# Editing a minibinder against an RNA polymerase sigma-70 factor

The target is a DNA-directed RNA polymerase sigma-70 factor, possibly one domain of it: MELSQRARIRAGDRACFGAVFDEHAPAVYRYAVRVTADRAGAEDVVSLTFLEAWRLRARLRPDGGSLLPWLYGIATNVLRNTARSARRHQAALSRMPAADRVPDFADDLVGRLADADALAAARAALSRLRPAERDVFTLCVWEGLDYAAAAEALGVPVGTVRSRLSRARTRLRAYTNGREPAGRTGQVQGGRADAARSTREIG

The starting design is a 74-residue minibinder: MRREEFEEKVEYIYNFLVFLFDIEDRRLAYRIARQIARSPFDVDSAQRILRENGVDIPRGLLSDLVAFVRNEFR

Predicted complex (target, then binder):
Amino acid sequence: MELSQRARIRAGDRACFGAVFDEHAPAVYRYAVRVTADRAGAEDVVSLTFLEAWRLRARLRPDGGSLLPWLYGIATNVLRNTARSARRHQAALSRMPAADRVPDFADDLVGRLADADALAAARAALSRLRPAERDVFTLCVWEGLDYAAAAEALGVPVGTVRSRLSRARTRLRAYTNGREPAGRTGQVQGGRADAARSTREIG
Amino acid sequence: MRREEFEEKVEYIYNFLVFLFDIEDRRLAYRIARQIARSPFDVDSAQRILRENGVDIPRGLLSDLVAFVRNEFR
Repeated sequence: MELSQRARIRAGDRACFGAVFDEHAPAVYRYAVRVTADRAGAEDVVSLTFLEAWRLRARLRPDGGSLLPWLYGIATNVLRNTARSARRHQAALSRMPAADRVPDFADDLVGRLADADALAAARAALSRLRPAERDVFTLCVWEGLDYAAAAEALGVPVGTVRSRLSRARTRLRAYTNGREPAGRTGQVQGGRADAARSTREIG
Repeated sequence: MRREEFEEKVEYIYNFLVFLFDIEDRRLAYRIARQIARSPFDVDSAQRILRENGVDIPRGLLSDLVAFVRNEFR
């Protein structure tokens, strides 16, 4: 009878861990891109997350469901601790020719140019949150973890997840109530971007 | 839009409505998310859809939603 995925990972089954990477790396990558707004940096976060997951494999609970909350928890810690580690990984990756990434990079370049204003606005909204609130916001709102899964990922009680989301809501609402959005609309090329988007749809 | 991309956008907006806007009625949140996903991604459209469903969200917070969706889906 075949061991469970969790049992095989705990036992050091490299092929099973490779399958876990193949299955979940895209989700970890997407999470990292959403948090960092940097596709190259997100690749570093994926690499570090799975290296740390391998190091911590004996601590993986033998029972449980999806590995994704566990991996998101590791990724959150990697993101929190990443300035030095990300620079080391970035240096290693810079030895690789940019051409090895051209398909993703070419699509990203077009997307980045079109979405620069949206990226700046998204980053501004995130900056209004305290770090612990931002962690819960990104896991629940962006990645769709329910309260229990986010609590597992972060190693906190479910009530803490709920209270952090409540504070995130309060903070975002207070910021918007205290500032008039008209200046943001005027400084962001939203009108021109909207017109360009509308022109593109018409063309 | 492709069915899978549309459903991803719906789920993303739904998570905002449930977790950030604190809409407890999940069926209502899902219905609103689908309507917003079909609309232009601007504050006026999102506000109109929300108000038609009895939900009033400040325009500044809706601007944040629009920014996040545009950054994620084009």

The site is largely helical, with a hydrophobic patch around target Phe137, Val141 and Trp142 and, nearby, target Arg34 and Arg169. Binder helix 1 presents Tyr12, Phe16, Phe19 and Leu20 to this surface, while helix 4 supplies Leu61 and Phe68. Binder Asp22 and Glu72 pair with the two arginines.

The structures and binding effects described here are a prediction model's estimates, presumably sensible but never measured. Each round makes one binder edit to the running best, initially the starting design, and the edit is carried forward only if it ranks higher.

## 1. p.Gln47Glu

Gln47, in helix 3, has no lasting contact with the target. Replacing it with glutamate leaves the rank essentially unchanged. Glu47 also lacks a steady partner, which probably explains why the added charge matters so little.

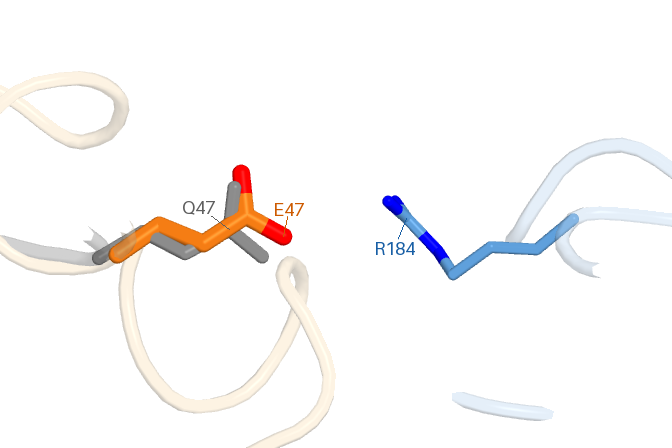
The p.Gln47Glu edit is shown with the old side chain in gray, the new one in orange and target Arg184 in blue. Here and below, any dashes link polar atoms that lie close in one sampled model; a bond that most other predictions lack is treated as absent in the text.

## 2. p.Tyr12Leu

Leucine replaces Tyr12 of helix 1, which lies against target Trp142 and hydrogen bonds to it. The edit is predicted to be harmless, though no improvement. Leu12 touches target Val141 and Trp142, and binder Ala67 picks up target Ala118. The added nonpolar contact may offset the lost hydrogen bond.

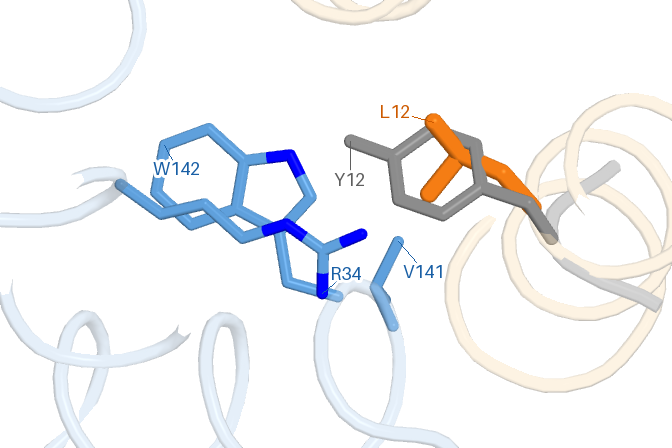
The p.Tyr12Leu edit appears with target Arg34, Val141 and Trp142.

## 3. p.Leu20Glu

Leu20 of helix 1, nestled among target Phe137, Arg169 and Leu172, becomes glutamate. The variant ranks far lower. It cannot be placed reliably on the target, so its contacts are unknown. Burying a carboxylate among nonpolar groups likely costs more than the nearby arginine can repay.

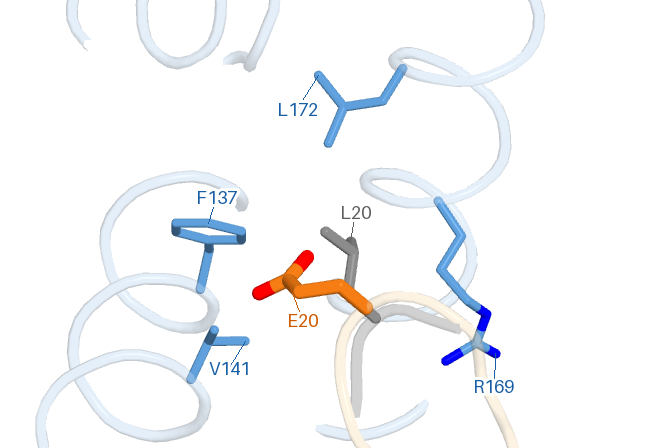
The p.Leu20Glu variant is laid onto the earlier pose, with target Phe137, Val141, Arg169 and Leu172.

## 4. p.Leu61Tyr

In helix 4, Leu61 rests on target Leu172 and Arg173. Tyrosine here is computed to be unfavorable. The modelled binding mode becomes uncertain, perhaps because a long, rigid phenol fits poorly in the space leucine occupies.

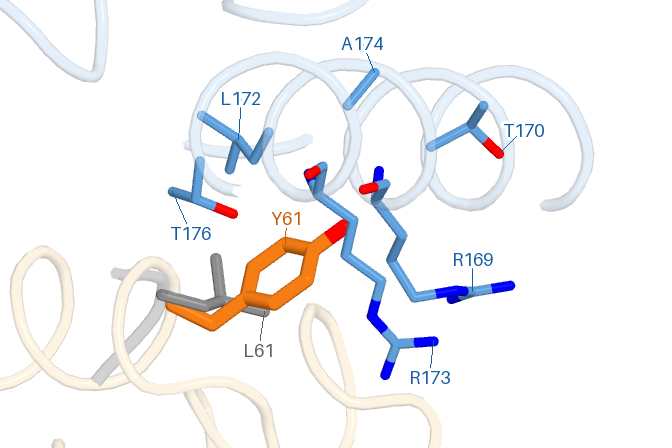
The p.Leu61Tyr variant is superimposed on the earlier pose, beside target Leu172, Arg173 and Thr176.

## 5. p.Phe68Arg

Arginine takes the place of Phe68, whose ring extends from helix 4 to target Ala122, Ala125, Leu126, Phe137 and Trp142. This edit is expected to reduce affinity sharply. No dependable arrangement of the complex emerges. The hydrophobic pocket presumably offers little to compensate for stripping water from a charged group.

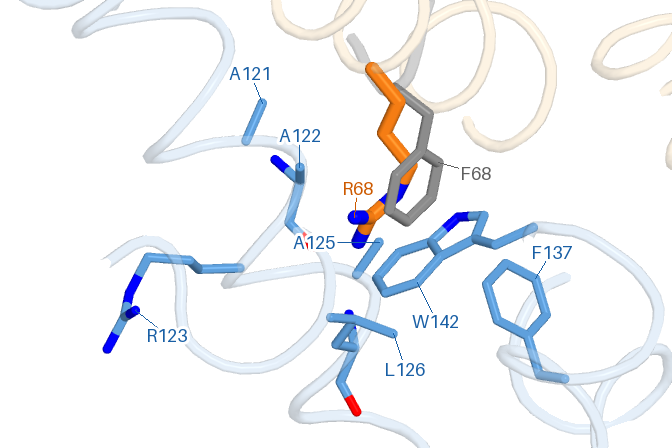
The p.Phe68Arg variant is set onto the earlier pose, among target Ala122, Leu126, Phe137 and Trp142.

## 6. p.Phe41Met

Phe41, a loop residue without a steady target partner, becomes methionine. The design ranks far higher and becomes the running best.

Met41 makes no steady contact either, but the binder shifts. Its Asp64, Ala67 and Phe68 gain contacts with target Ala122, Ala118 and Leu119, respectively. Meanwhile, binder Asn15 loses its hydrogen bond to the backbone of target Val141, Phe16 leaves target Phe137, and Leu20 leaves target Leu172. Flexible methionine may let the binder settle differently, although the contacts alone do not explain so large a gain.

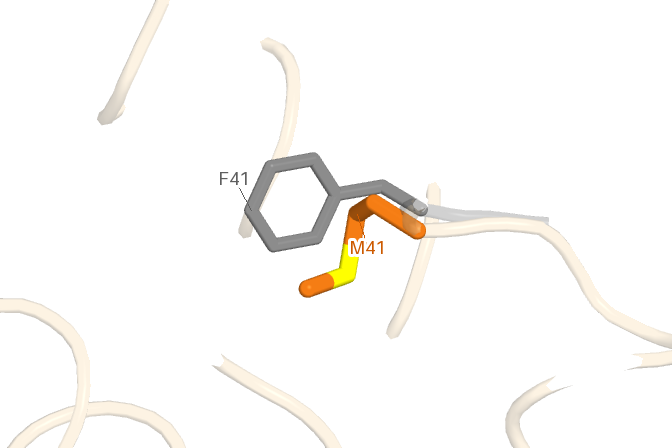
For p.Phe41Met, the old binder is laid onto the new pose, with no target residue close enough to draw.

## 7. p.Glu72Trp

Glu72 in helix 4 forms a salt bridge with target Arg34. Tryptophan at this position is computed to be strongly unfavorable. The binder's placement becomes doubtful, plausibly because a bulky, neutral indole cannot replace the charge pair.

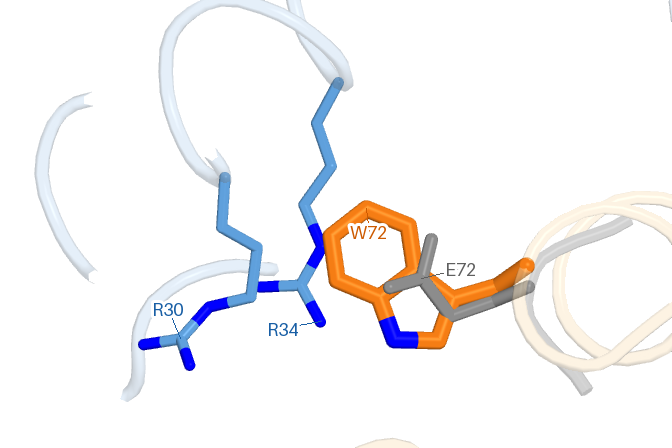
The p.Glu72Trp variant is overlaid on the earlier pose, with target Arg30 and Arg34.

## 8. p.Leu20Phe

Leu20, now touching target Phe137 and Arg169, is enlarged to phenylalanine. The edit is predicted to be very harmful.

Phe20 keeps both partners, reaches target Ala168 and Leu172, and makes a backbone hydrogen bond to target Arg169. The binder moves, however, gaining some contacts while its Phe16, Phe19 and Asp64 lose target Trp142, Leu165 and Ala122, respectively. Together with round 3, this suggests that the position needs both leucine's nonpolar character and its size. More contacts at one residue need not make a better interface.

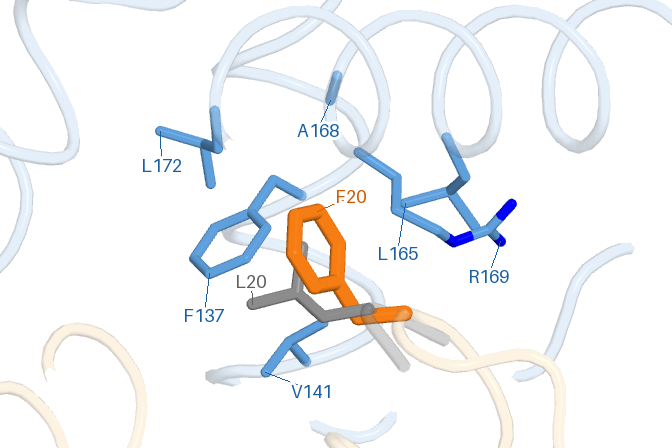
The p.Leu20Phe edit is drawn with target Phe137, Ala168, Arg169 and Leu172.

## 9. p.Arg27Ile

Isoleucine replaces Arg27, a helix 2 residue with no persistent target contact. The result ranks much lower. The binder shifts, yet Ile27 has no steady partner, so the contacts give no explanation. A beta-branched, nonpolar residue might disturb the binder's own helix.

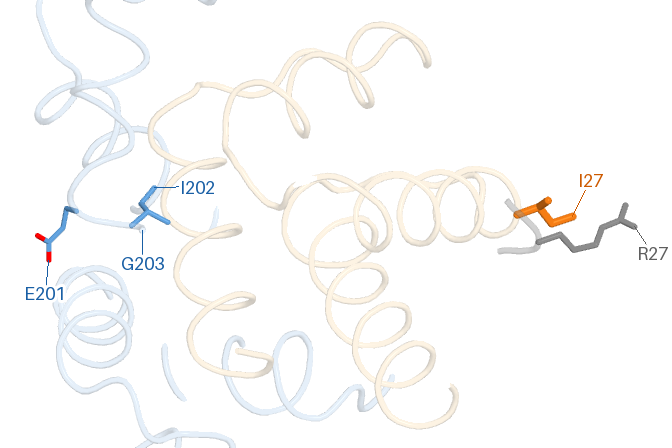
The p.Arg27Ile edit is shown with target Glu201, Ile202 and Gly203.

## 10. p.Ile23Leu

Ile23 sits in a loop and does not steadily engage the target. Exchanging it for leucine is computed to be neutral. Leu23 is likewise unengaged, and binder Leu61 loses its contact with target Arg173. The two isomers seem interchangeable here.

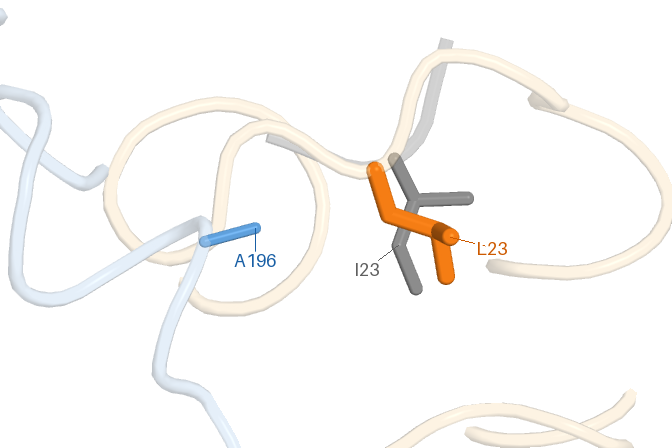
The p.Ile23Leu edit appears with target Ala196.

## 11. p.Phe19Gln

Phe19 of helix 1 lies against target Cys140, Tyr147 and Leu165, and its backbone hydrogen bonds to target Arg169. Glutamine in its place is expected to reduce affinity.

In a shifted pose, Gln19 keeps the hydrogen bond and touches target Cys140 and Val141, while binder Leu20 regains target Leu172. The ring's contacts with target Tyr147 and Leu165 are gone, and a smaller, polar amide is probably a poor substitute on that surface.

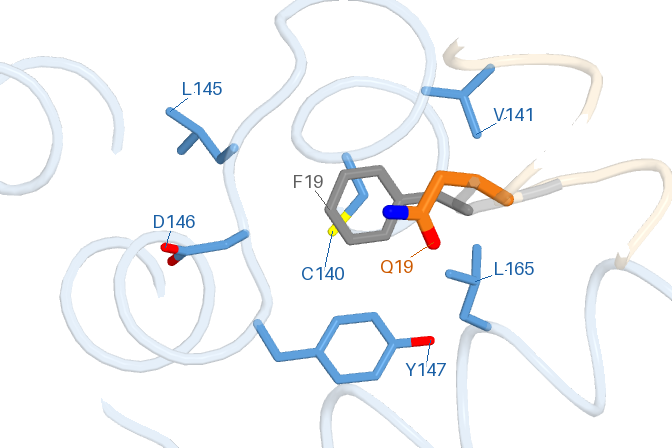
The p.Phe19Gln edit is drawn with target Cys140, Val141, Tyr147 and Leu165.

## 12. p.Arg26Asp

This edit reverses the charge of Arg26, which lies in helix 2 without a steady target contact. The variant ranks far lower.

Asp26 finds no partner, but the binder moves. Its Phe16 trades target Trp142 for Phe137, Phe19 loses the hydrogen bond to target Arg169, and Asp64 leaves target Ala122. The cause is probably indirect, perhaps altered charge balance or helix stability within the binder.

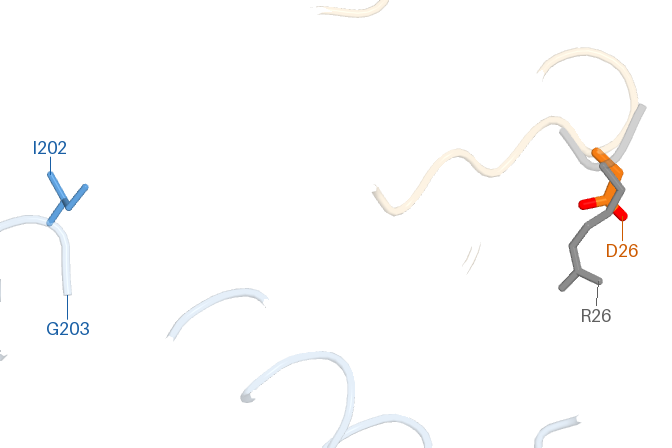
The p.Arg26Asp edit is shown with target Ile202 and Gly203.

## 13. p.Pro58Asp

Pro58, in a loop, only grazes target Arg173 and Asn177. With aspartate there, the design ranks about level with the running best, which stays in place. The pose shifts and Asp58 hydrogen bonds to target Thr176. A bond at the rim may bring little because water competes for both partners.

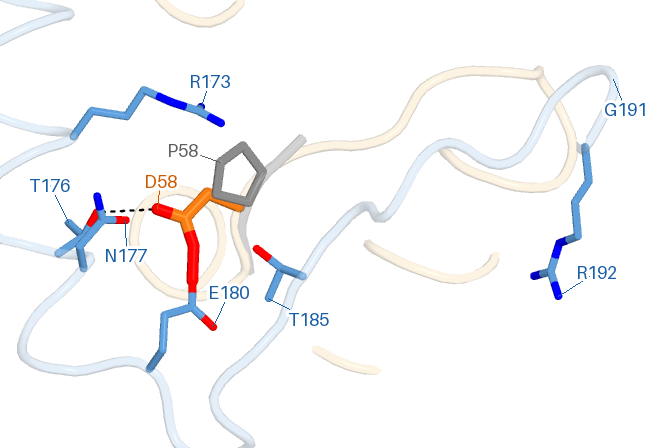
The p.Pro58Asp edit appears with target Arg173, Thr176 and Asn177.

## 14. p.Ala67Leu

Ala67 of helix 4, which touches target Ala118, grows to leucine. A large loss of affinity is predicted.

Leu67 merely brushes target Ala121 and Ala125. The displaced binder makes some new contacts, but its Phe16 leaves target Trp142, and both Phe19 and Asp22 lose interactions with target Arg169. A small side chain here likely lets the helices approach closely.

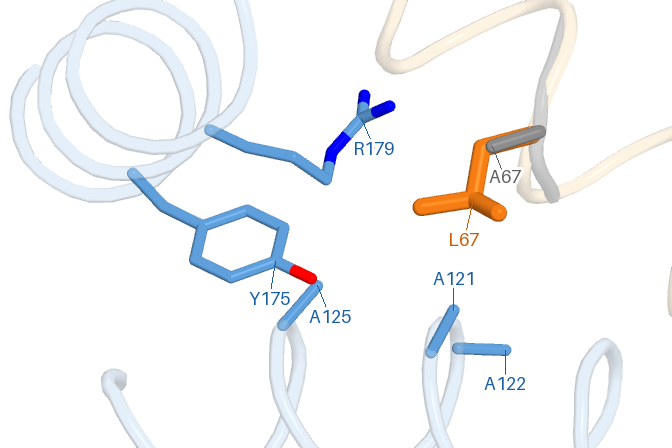
For p.Ala67Leu, the old binder is laid onto the new pose, with target Ala121, Ala122 and Ala125.

## 15. p.Leu65Met

Leu65 belongs to helix 4 but has no steady contact with the target. Methionine is predicted to be helpful, and it joins Met41 in the running best. Met65 has no steady target contact either, leaving the gain unexplained. Better packing inside the binder is one possibility.

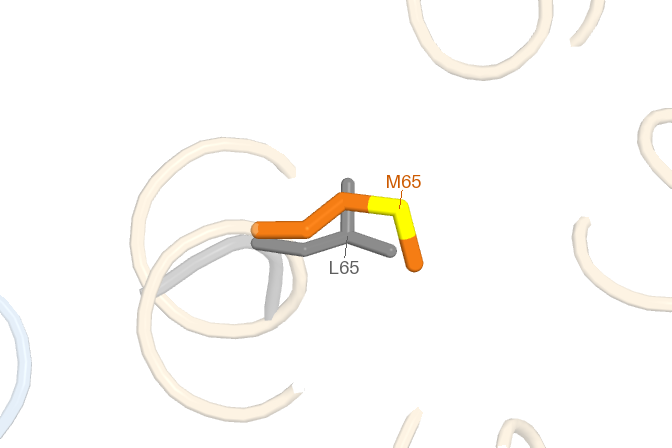
The p.Leu65Met edit is shown with no target residue near enough to draw.

## 16. p.Asp64Ile

Isoleucine replaces Asp64 of helix 4, which currently rests against target Ala122. The edit is expected to enhance affinity and is carried forward. The binder shifts, and Ile64 meets target Leu172 and Thr176. A nonpolar side chain probably suits these neighbors and is less costly to bury than a carboxylate.

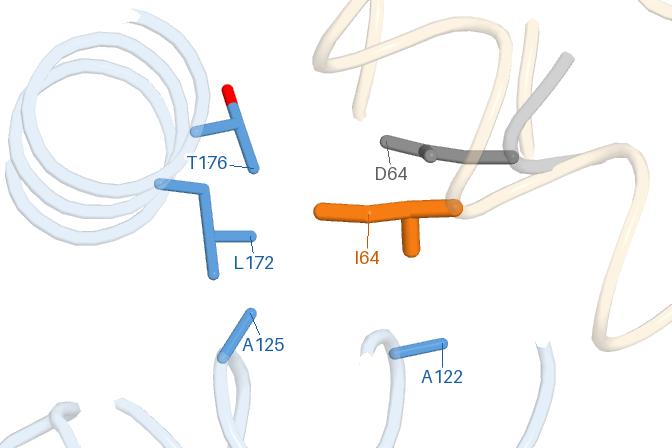
The p.Asp64Ile edit is drawn with target Ala122, Ala125, Leu172 and Thr176.

## The final design and what the target favors

The overall best, p.Phe41Met/p.Asp64Ile/p.Leu65Met, ranks far higher than the start and has a confidently predicted interface.

Its sequence is: MRREEFEEKVEYIYNFLVFLFDIEDRRLAYRIARQIARSPMDVDSAQRILRENGVDIPRGLLSIMVAFVRNEFR

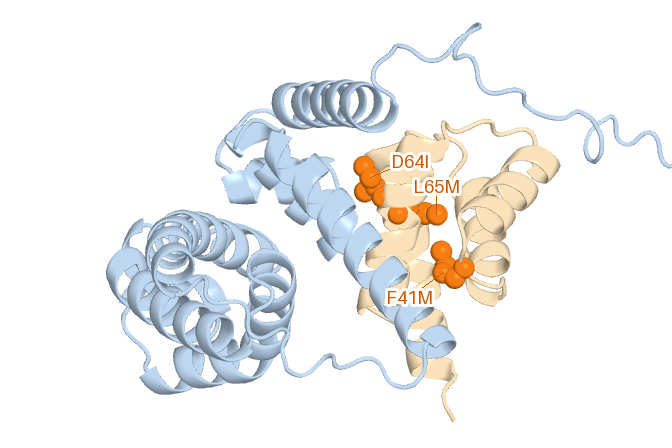
The final complex shows the target in pale blue, the binder in pale orange and the side chains that differ from the start as orange spheres.

The predictions favor a closely fitted hydrophobic face on binder helices 1 and 4. Aromatic rings suit position 19, against target Tyr147 and Leu165, and position 68, against target Leu126 and Trp142. Leucine suits positions 20 and 61, isoleucine 64, and a small alanine 67. Position 12 accepts tyrosine or leucine. Binder Phe16, never edited, covers target Val141 and Trp142.

Around this face, binder Asp22, Arg70 and Glu72 form modelled salt bridges with target Arg169, Asp115 and Arg34, respectively, though only Glu72 is tested. Away from direct contact, the predictions prefer methionine at binder positions 41 and 65 and arginine at 26 and 27. They argue against charged or polar replacements at 19, 20 and 68, extra bulk at 20, 61 and 67, and trading the salt bridge at 72 for a large aromatic ring.